Designing a minibinder against a bacterial HicB-like antitoxin

The target was a bacterial protein containing a HicB-like antitoxin domain.

Target sequence: MKYAYPAIFTPIEDGMFDVKVPDLPGCRTFGTNLADAVFMAEDAASMWLWDAENKKEPIPAATEVPQVESPQFVSIVAADTDEYRRRNDSRAVKKTLTLPSWLNARAEQAGVNFSQVLQEALKERLGVQ

Starting minibinder sequence: MEEFLGTRLLAKALEKAKKVLREEKDKYKDQIIKMLKEALEDLAKNADEKEIYELLEFLKKEAPEVKDDKIAKEIVKKLIEYFEEIIRRRER

In silico complex, binder last:
């Protein structure tokens, strides 16, 4: 799903920005420049909302744009939980795999660590350590 | 049991911090520590007691994983110290 929220940007030294999304409690990040900060805020908000969707928790409403004092400013941050899922499927920490039932049974009997075996096979295939 | 969202948010912020420090050296160290402390405080405001300890346990698990990165080690150490102070304030 697609969402939009007001976010407070705070410029800091060396062109960095702190970003807070008040309507999403705990949603805070930073970037080394404005573009990086915008991207990091989208990603953090998308993760926040992805988690709420998965838990079937209420989605906070976007509220009025907060009043801030210079040098802070407010901008709208987009979030997309469907895109977040697609990005994280390609980088998944966990993988769901299908094995022939006879092979799974033999591996379980042998006490095989499936994750370790998969990691070793991928490292060999890709020529990495 | 589903992982506390706060832990996921903290992990993401810490990974960003480590990447910046590897690429930009320690130029941003003090600023990043300050921002991470503020993020921890924001997370703690919305966390129950169980979630507070889950955040602390996450940080303690990060400490051995960054042992060979002097700057990242300092950051994780300072975050643990700061978060333990937050916990003490809540227990008063």

All structures and outcomes described here were computed, and none was measured in the laboratory.

Round 1. Applied to the starting design, the first parent, Arg8Ser/Ile32Phe/Leu43Ile was predicted to disfavor binding. On the binder's first helix, Ser8 still met target Met47 but no longer reached target Trp50. On the second helix, Phe32 touched target Met16 as well as Phe30, while Ile43 only grazed target Gly26. The added contact apparently did not offset the losses, and the parent was kept.

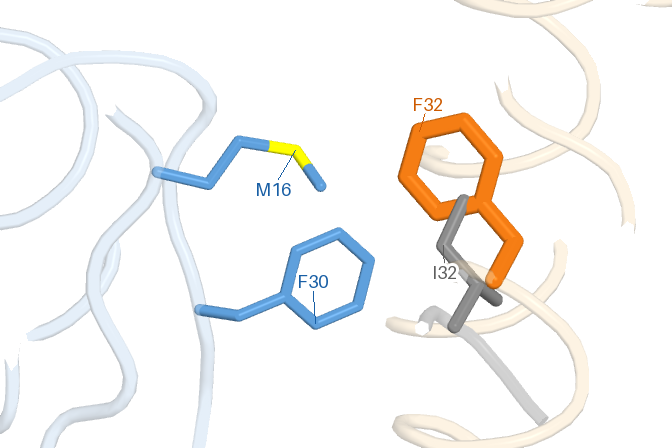
Ile32Phe beside target Met16 and Phe30, with the old side chain in gray, the new one in orange and target residues in blue. Here and below, any dashes link polar atoms that lie close in one sampled model; the text follows the consensus of the predictions, so the two can differ.

Round 2. Predicted affinity for the Arg8Leu/Gln31Glu variant stayed about the same. Leu8 kept contact with target Met47 but lost Trp50. On the second helix, Glu31 gave up glutamine's hydrogen bonds to target Glu13 and Asp14, as expected of an acid placed among acids. Neither those bonds nor the tryptophan contact therefore seemed essential. The parent was unchanged.

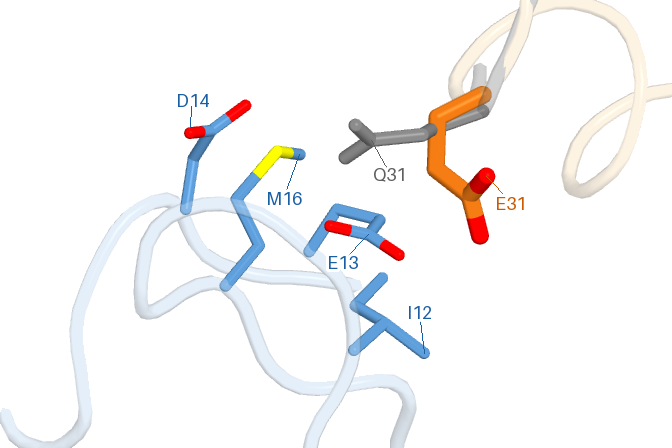
Gln31Glu near target Ile12, Glu13, Asp14 and Met16.

Round 3. Following Tyr28Leu/Met35Pro/Glu38Asp, the binder was expected to bind less tightly. Leu28 still lay against target Asp14 and Met16, and Asp38 preserved the salt bridge to target Arg28. Pro35 touched target Ile12 and Phe30 but lost Asp18. Proline lacks the backbone hydrogen-bond donor that a helix uses, so it may have strained the second helix. The variant was dropped.

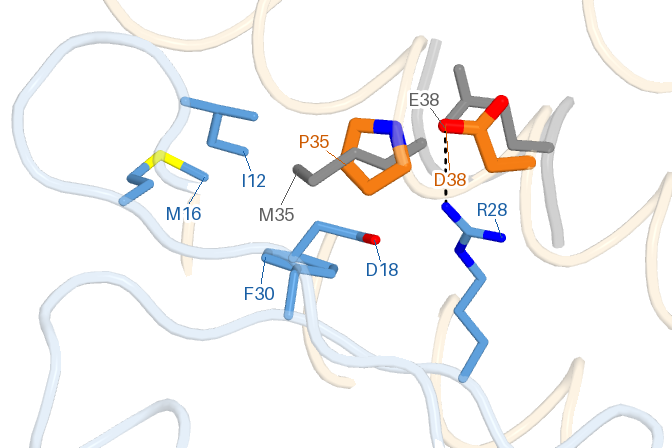
Met35Pro and Glu38Asp facing target Ile12, Asp18, Arg28 and Phe30.

Round 4. Applied to the parent, Arg8Phe/Val20His/Lys27Asn was predicted to disfavor binding strongly. In the parent, Arg8 rested on target Met47 and Trp50, Val20 on target Thr32, and Lys27 on target Asp14. The variant could not be placed reliably on the target, so no new contacts were available to explain the loss. It was discarded.

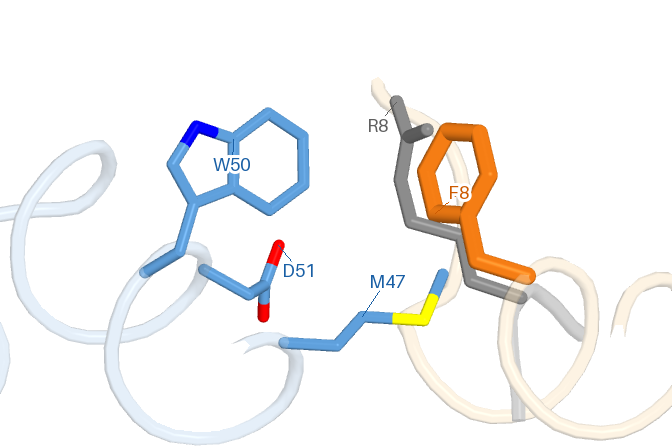
Arg8Phe with target Met47, Trp50 and Asp51.

Round 5. Predicted affinity for the Arg8Leu/Ala39Pro/Leu43Ile variant went down. Pro39 made fuller contact with target Arg28, but Ile43 left target Gly26 and binder Ile32 left target Phe30. Leu8 again lost target Trp50, which had been tolerated in round 2, so a disturbed second helix was the likelier cause. The parent stayed.

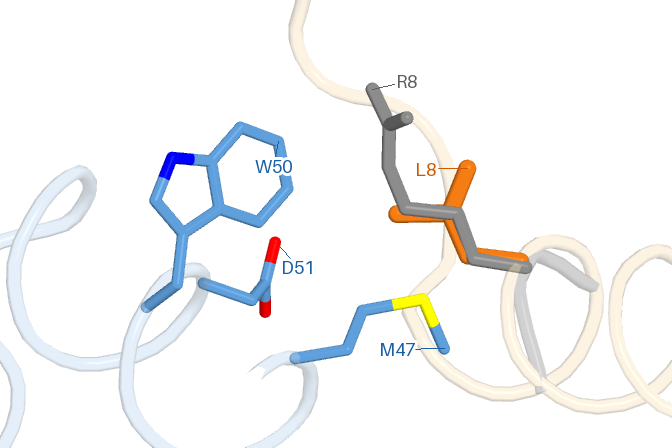
Arg8Leu near target Met47, Trp50 and Asp51.

Round 6. Following Glu38Lys/Asn46Val, the binder was expected to bind more tightly. Lys38 removed a repulsion with target Asp18, but exchanged a salt bridge to target Arg28 for a like-charge approach. Further along the second helix, Val46 met target Pro25 as asparagine had, offering that ring a more hydrophobic partner. This may have helped, although the two effects were not separated. The variant became the parent.

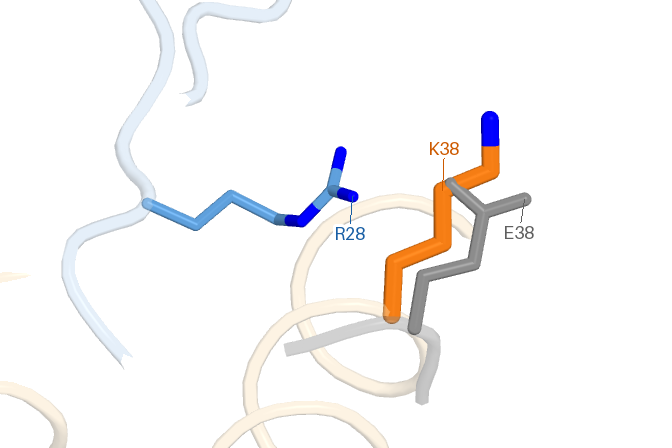
Glu38Lys beside target Arg28.

Round 7. Applied to the new parent, Ala13Lys/Met35Gln was predicted to disfavor binding strongly. On the first helix, Ala13 had only brushed target Phe30, whereas Lys13 reached target Thr29 and hydrogen-bonded to the backbone of target Arg28. Gln35 kept methionine's neighbors but put a polar amide against target Ile12 and Phe30, probably at a cost in shedding water. Neither substitution was kept.

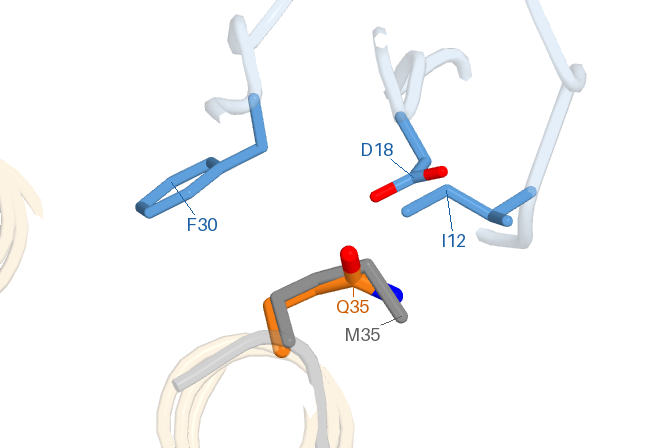
Met35Gln among target Ile12, Asp18 and Phe30.

Round 8. Predicted affinity for the Ala13Asn/Gln31Asn/Met35Leu variant went up. Asn13 formed hydrogen bonds to target Thr29 and the backbone of target Arg28, which alanine's methyl group could not do. Asn31 kept the bond to target Asp14 and added one to the target's Glu13 backbone. Leu35 preserved hydrophobic contact with target Ile12 and Phe30. Adding polar bonds while keeping that patch covered plausibly explained the gain, and all three substitutions were carried forward.

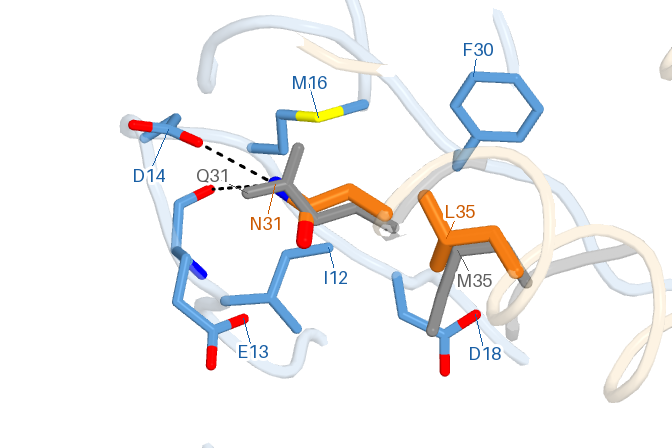
Gln31Asn and Met35Leu facing target Ile12, Glu13, Asp14 and Phe30.

Round 9. Following Asn13Tyr/Lys16Asn/Val46Phe, the binder was expected to bind less tightly. Tyr13 spread over target Arg28, Thr29 and Phe30 but made none of asparagine's hydrogen bonds. Asn16 traded a salt bridge with target Asp36 for a bond to the target's Phe30 backbone, and Phe46 covered target Gly26 as well as Pro25. The lost polar interactions may have outweighed the added surface. The parent was retained.

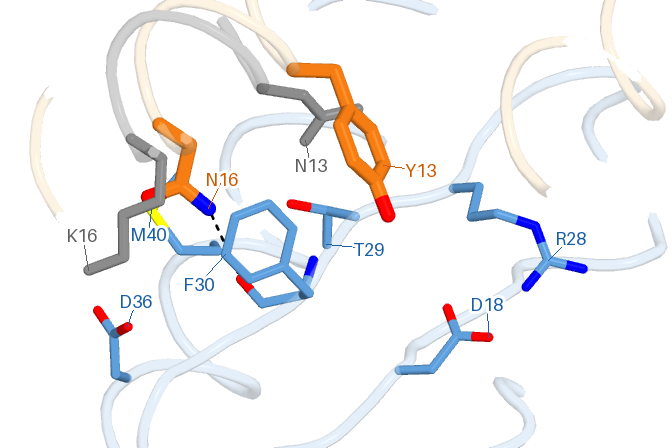
Asn13Tyr and Lys16Asn near target Arg28, Thr29, Phe30 and Asp36.

Round 10. Applied to the parent, Lys16Leu/Asn31Arg/Leu36Gln was predicted to disfavor binding strongly. Leu16 stayed against target Phe30 and Met40 but could not pair with target Asp36. Arg31 replaced hydrogen bonds with salt bridges to target Glu13 and Asp14, while Gln36, like leucine, hardly reached target Phe30. Losing the polar group at binder position 16 may have mattered, but the contacts did not account for so large a drop. The variant was set aside.

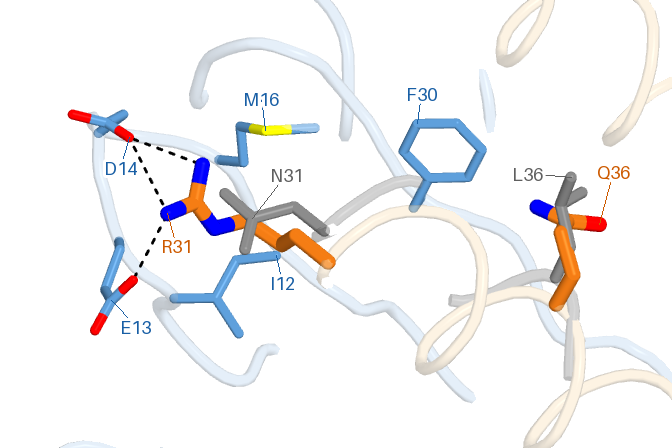
Asn31Arg and Leu36Gln with target Ile12, Glu13, Asp14 and Phe30.

Round 11. Predicted affinity for the Lys12Glu/Tyr28Met/Lys38Tyr variant went down. On the first helix, Lys12 had lain along target Met40, Ala44 and Met47 and formed a salt bridge with target Asp43. Glu12 rested only on Met47 and faced that aspartate with a like charge, a likely penalty. Met28 also lost target Met16, while Tyr38 touched target Asp18 and Arg28. The parent remained.

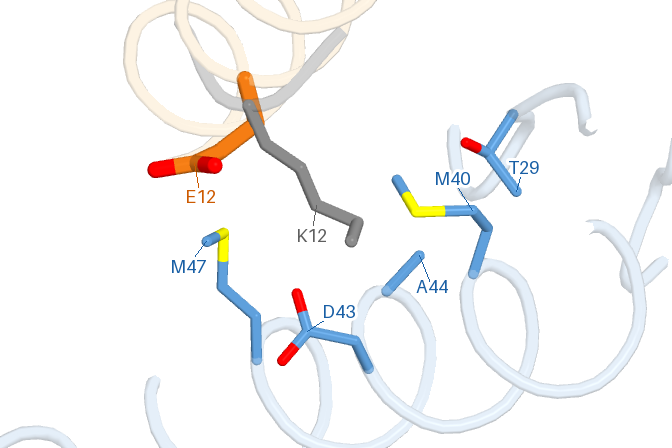
Lys12Glu opposite target Met40, Asp43, Ala44 and Met47.

Round 12. Following Lys16Tyr/Pro64Glu/Lys70Pro, the binder was expected to bind more tightly. Tyr16 gave up lysine's salt bridge, but lay across target Phe30, Gly31, Asp36 and Met40 and hydrogen-bonded to target Asp36 and Thr32, including the latter's backbone. Binder Tyr28 also gained contact with Thr32. Positions 64 and 70, on the binder's third and fourth helices, made no lasting target contact, so tyrosine's combination of ring and hydroxyl was the likeliest source of the gain. All three substitutions entered the parent.

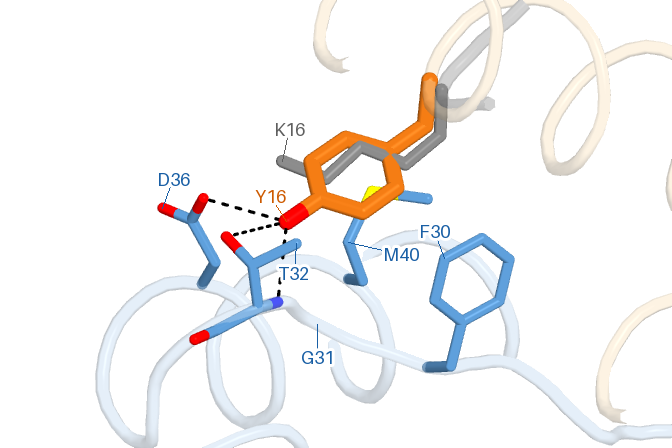
Lys16Tyr among target Phe30, Gly31, Thr32, Asp36 and Met40.

Round 13. Applied to this parent, Met1Ser/Leu43Gln was predicted to be roughly binding-neutral. The binder's first residue stayed clear of the interface. Gln43 replaced leucine's nonpolar contact at target Gly26 with a hydrogen bond to its backbone, apparently an even exchange. Neither substitution was adopted.

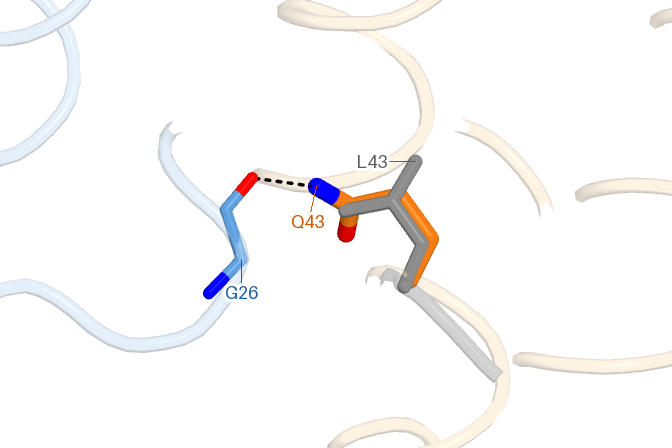
Leu43Gln beside target Gly26.

Round 14. Predicted affinity for the Arg8Tyr/Ile32Val/Leu35Asn variant went down. Tyr8 still met target Met47 and Trp50, and Val32 still met target Phe30. Asn35, however, withdrew from target Ile12 and Asp18, keeping only Phe30. Together with round 7, this suggested that a polar amide suited binder position 35 poorly. The parent was kept.

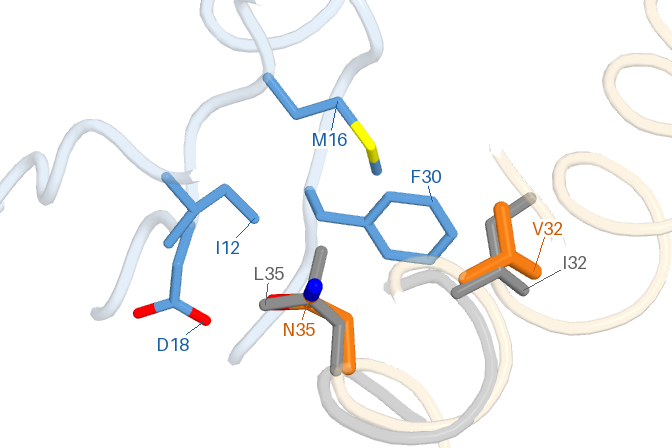
Leu35Asn and Ile32Val facing target Ile12, Met16, Asp18 and Phe30.

Round 15. Following Arg8Met/Val20Ile, the binder was expected to bind about as tightly as the parent. Met8 covered target Met47 and Trp50 as arginine had, suggesting that the charge was dispensable. Ile20 reached target Phe30 in addition to Thr32, but binder Leu36 lost Phe30 and binder Tyr16 lost a hydrogen bond to Thr32. These changes may have cancelled, and the parent stayed.

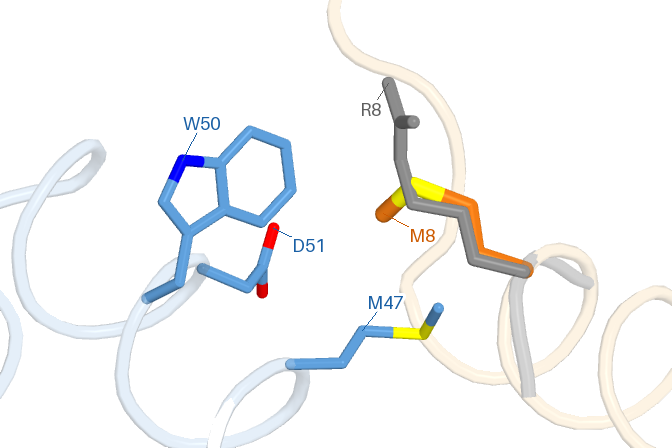
Arg8Met near target Met47, Trp50 and Asp51.

Round 16. Applied to the parent, Leu5Ile/Val20Ala/Lys38Glu was predicted to be roughly binding-neutral. Ile5 kept leucine's contacts with target Met47, Trp48 and Asp51, while Ala20 scarcely reached target Thr32. Glu38 restored both the salt bridge to target Arg28 and the repulsion with target Asp18. Tolerance of this reversal hinted that Val46 had mattered more than Lys38 in round 6. The parent was unchanged.

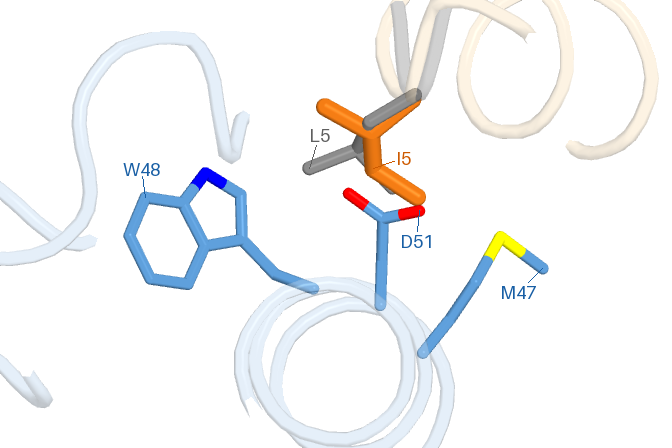
Leu5Ile against target Met47, Trp48 and Asp51.

Round 17. Predicted affinity for the Leu5Ile/Asn13Arg/Tyr28Val variant went down. Ile5 again preserved its contacts. Arg13 kept a hydrogen bond to target Thr29 and gained a salt bridge to target Asp43, but lost the bond to the target's Arg28 backbone. Val28 no longer reached target Thr32, and binder Tyr16 lost its bond to that residue's backbone. The new charge pair apparently did not repay these losses, and the variant was dropped.

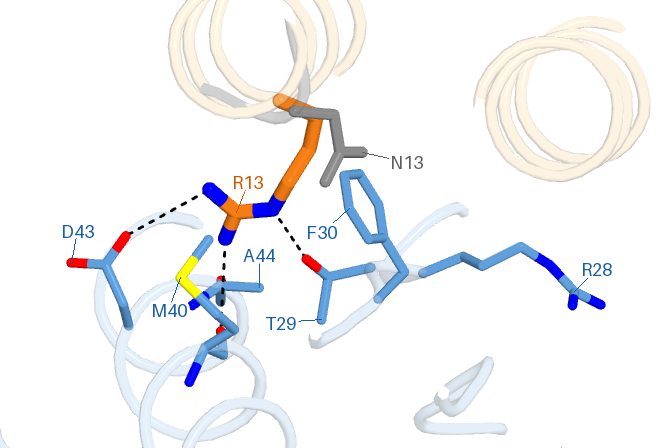
Asn13Arg near target Arg28, Thr29, Met40, Asp43 and Ala44.

The best design was the one from round 12, carrying Ala13Asn/Lys16Tyr/Gln31Asn/Met35Leu/Glu38Lys/Asn46Val/Pro64Glu/Lys70Pro. Its predicted binding was far better than that of the starting design, and its interface was modelled with confidence.

Final sequence: MEEFLGTRLLAKNLEYAKKVLREEKDKYKDNIIKLLKKALEDLAKVADEKEIYELLEFLKKEAEEVKDDPIAKEIVKKLIEYFEEIIRRRER

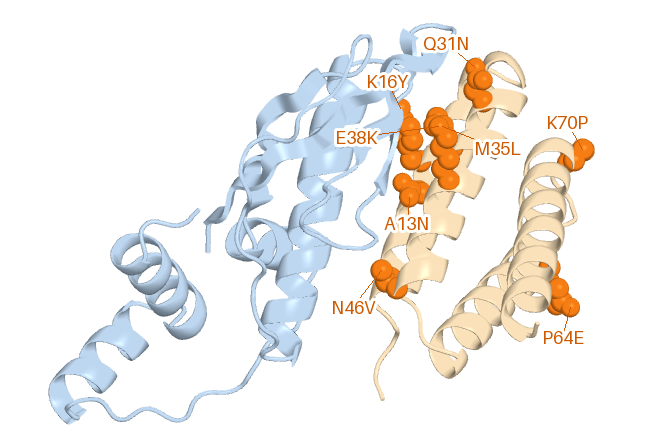
The final complex, with the target in pale blue, the binder in pale orange and side chains that differ from the start as orange spheres.

Because substitutions always came in groups, the preferences at single positions remained inferences. On the binder's first helix, the predictions favored tyrosine at 16, covering target Phe30 and Met40 while bonding to target Thr32 and Asp36. They also favored a compact asparagine at 13 for target Thr29 and the Arg28 backbone, and lysine at 12 opposite target Asp43. Around target Met47, binder Leu9 supplied nonpolar contact, position 5 accepted leucine or isoleucine, and position 8 accepted arginine, leucine or methionine.

On the second helix, the predictions favored leucine at 35 over target Ile12 and Phe30, with isoleucine at 32 alongside. Tyrosine at 28 spanned target Asp14, Met16 and Thr32, and valine at 46 suited target Pro25. Binder positions 31, 38 and 43 allowed some latitude, with either charge tolerated at 38.

The predictions argued against polar amides at binder position 35, prolines within the second helix, an acid at 12, large side chains at 13, and serine or aromatic rings at 8. Extra salt bridges did not ensure a gain. The favored designs kept the target's Ile12 and Phe30 under hydrophobic side chains and placed hydrogen bonds around that patch.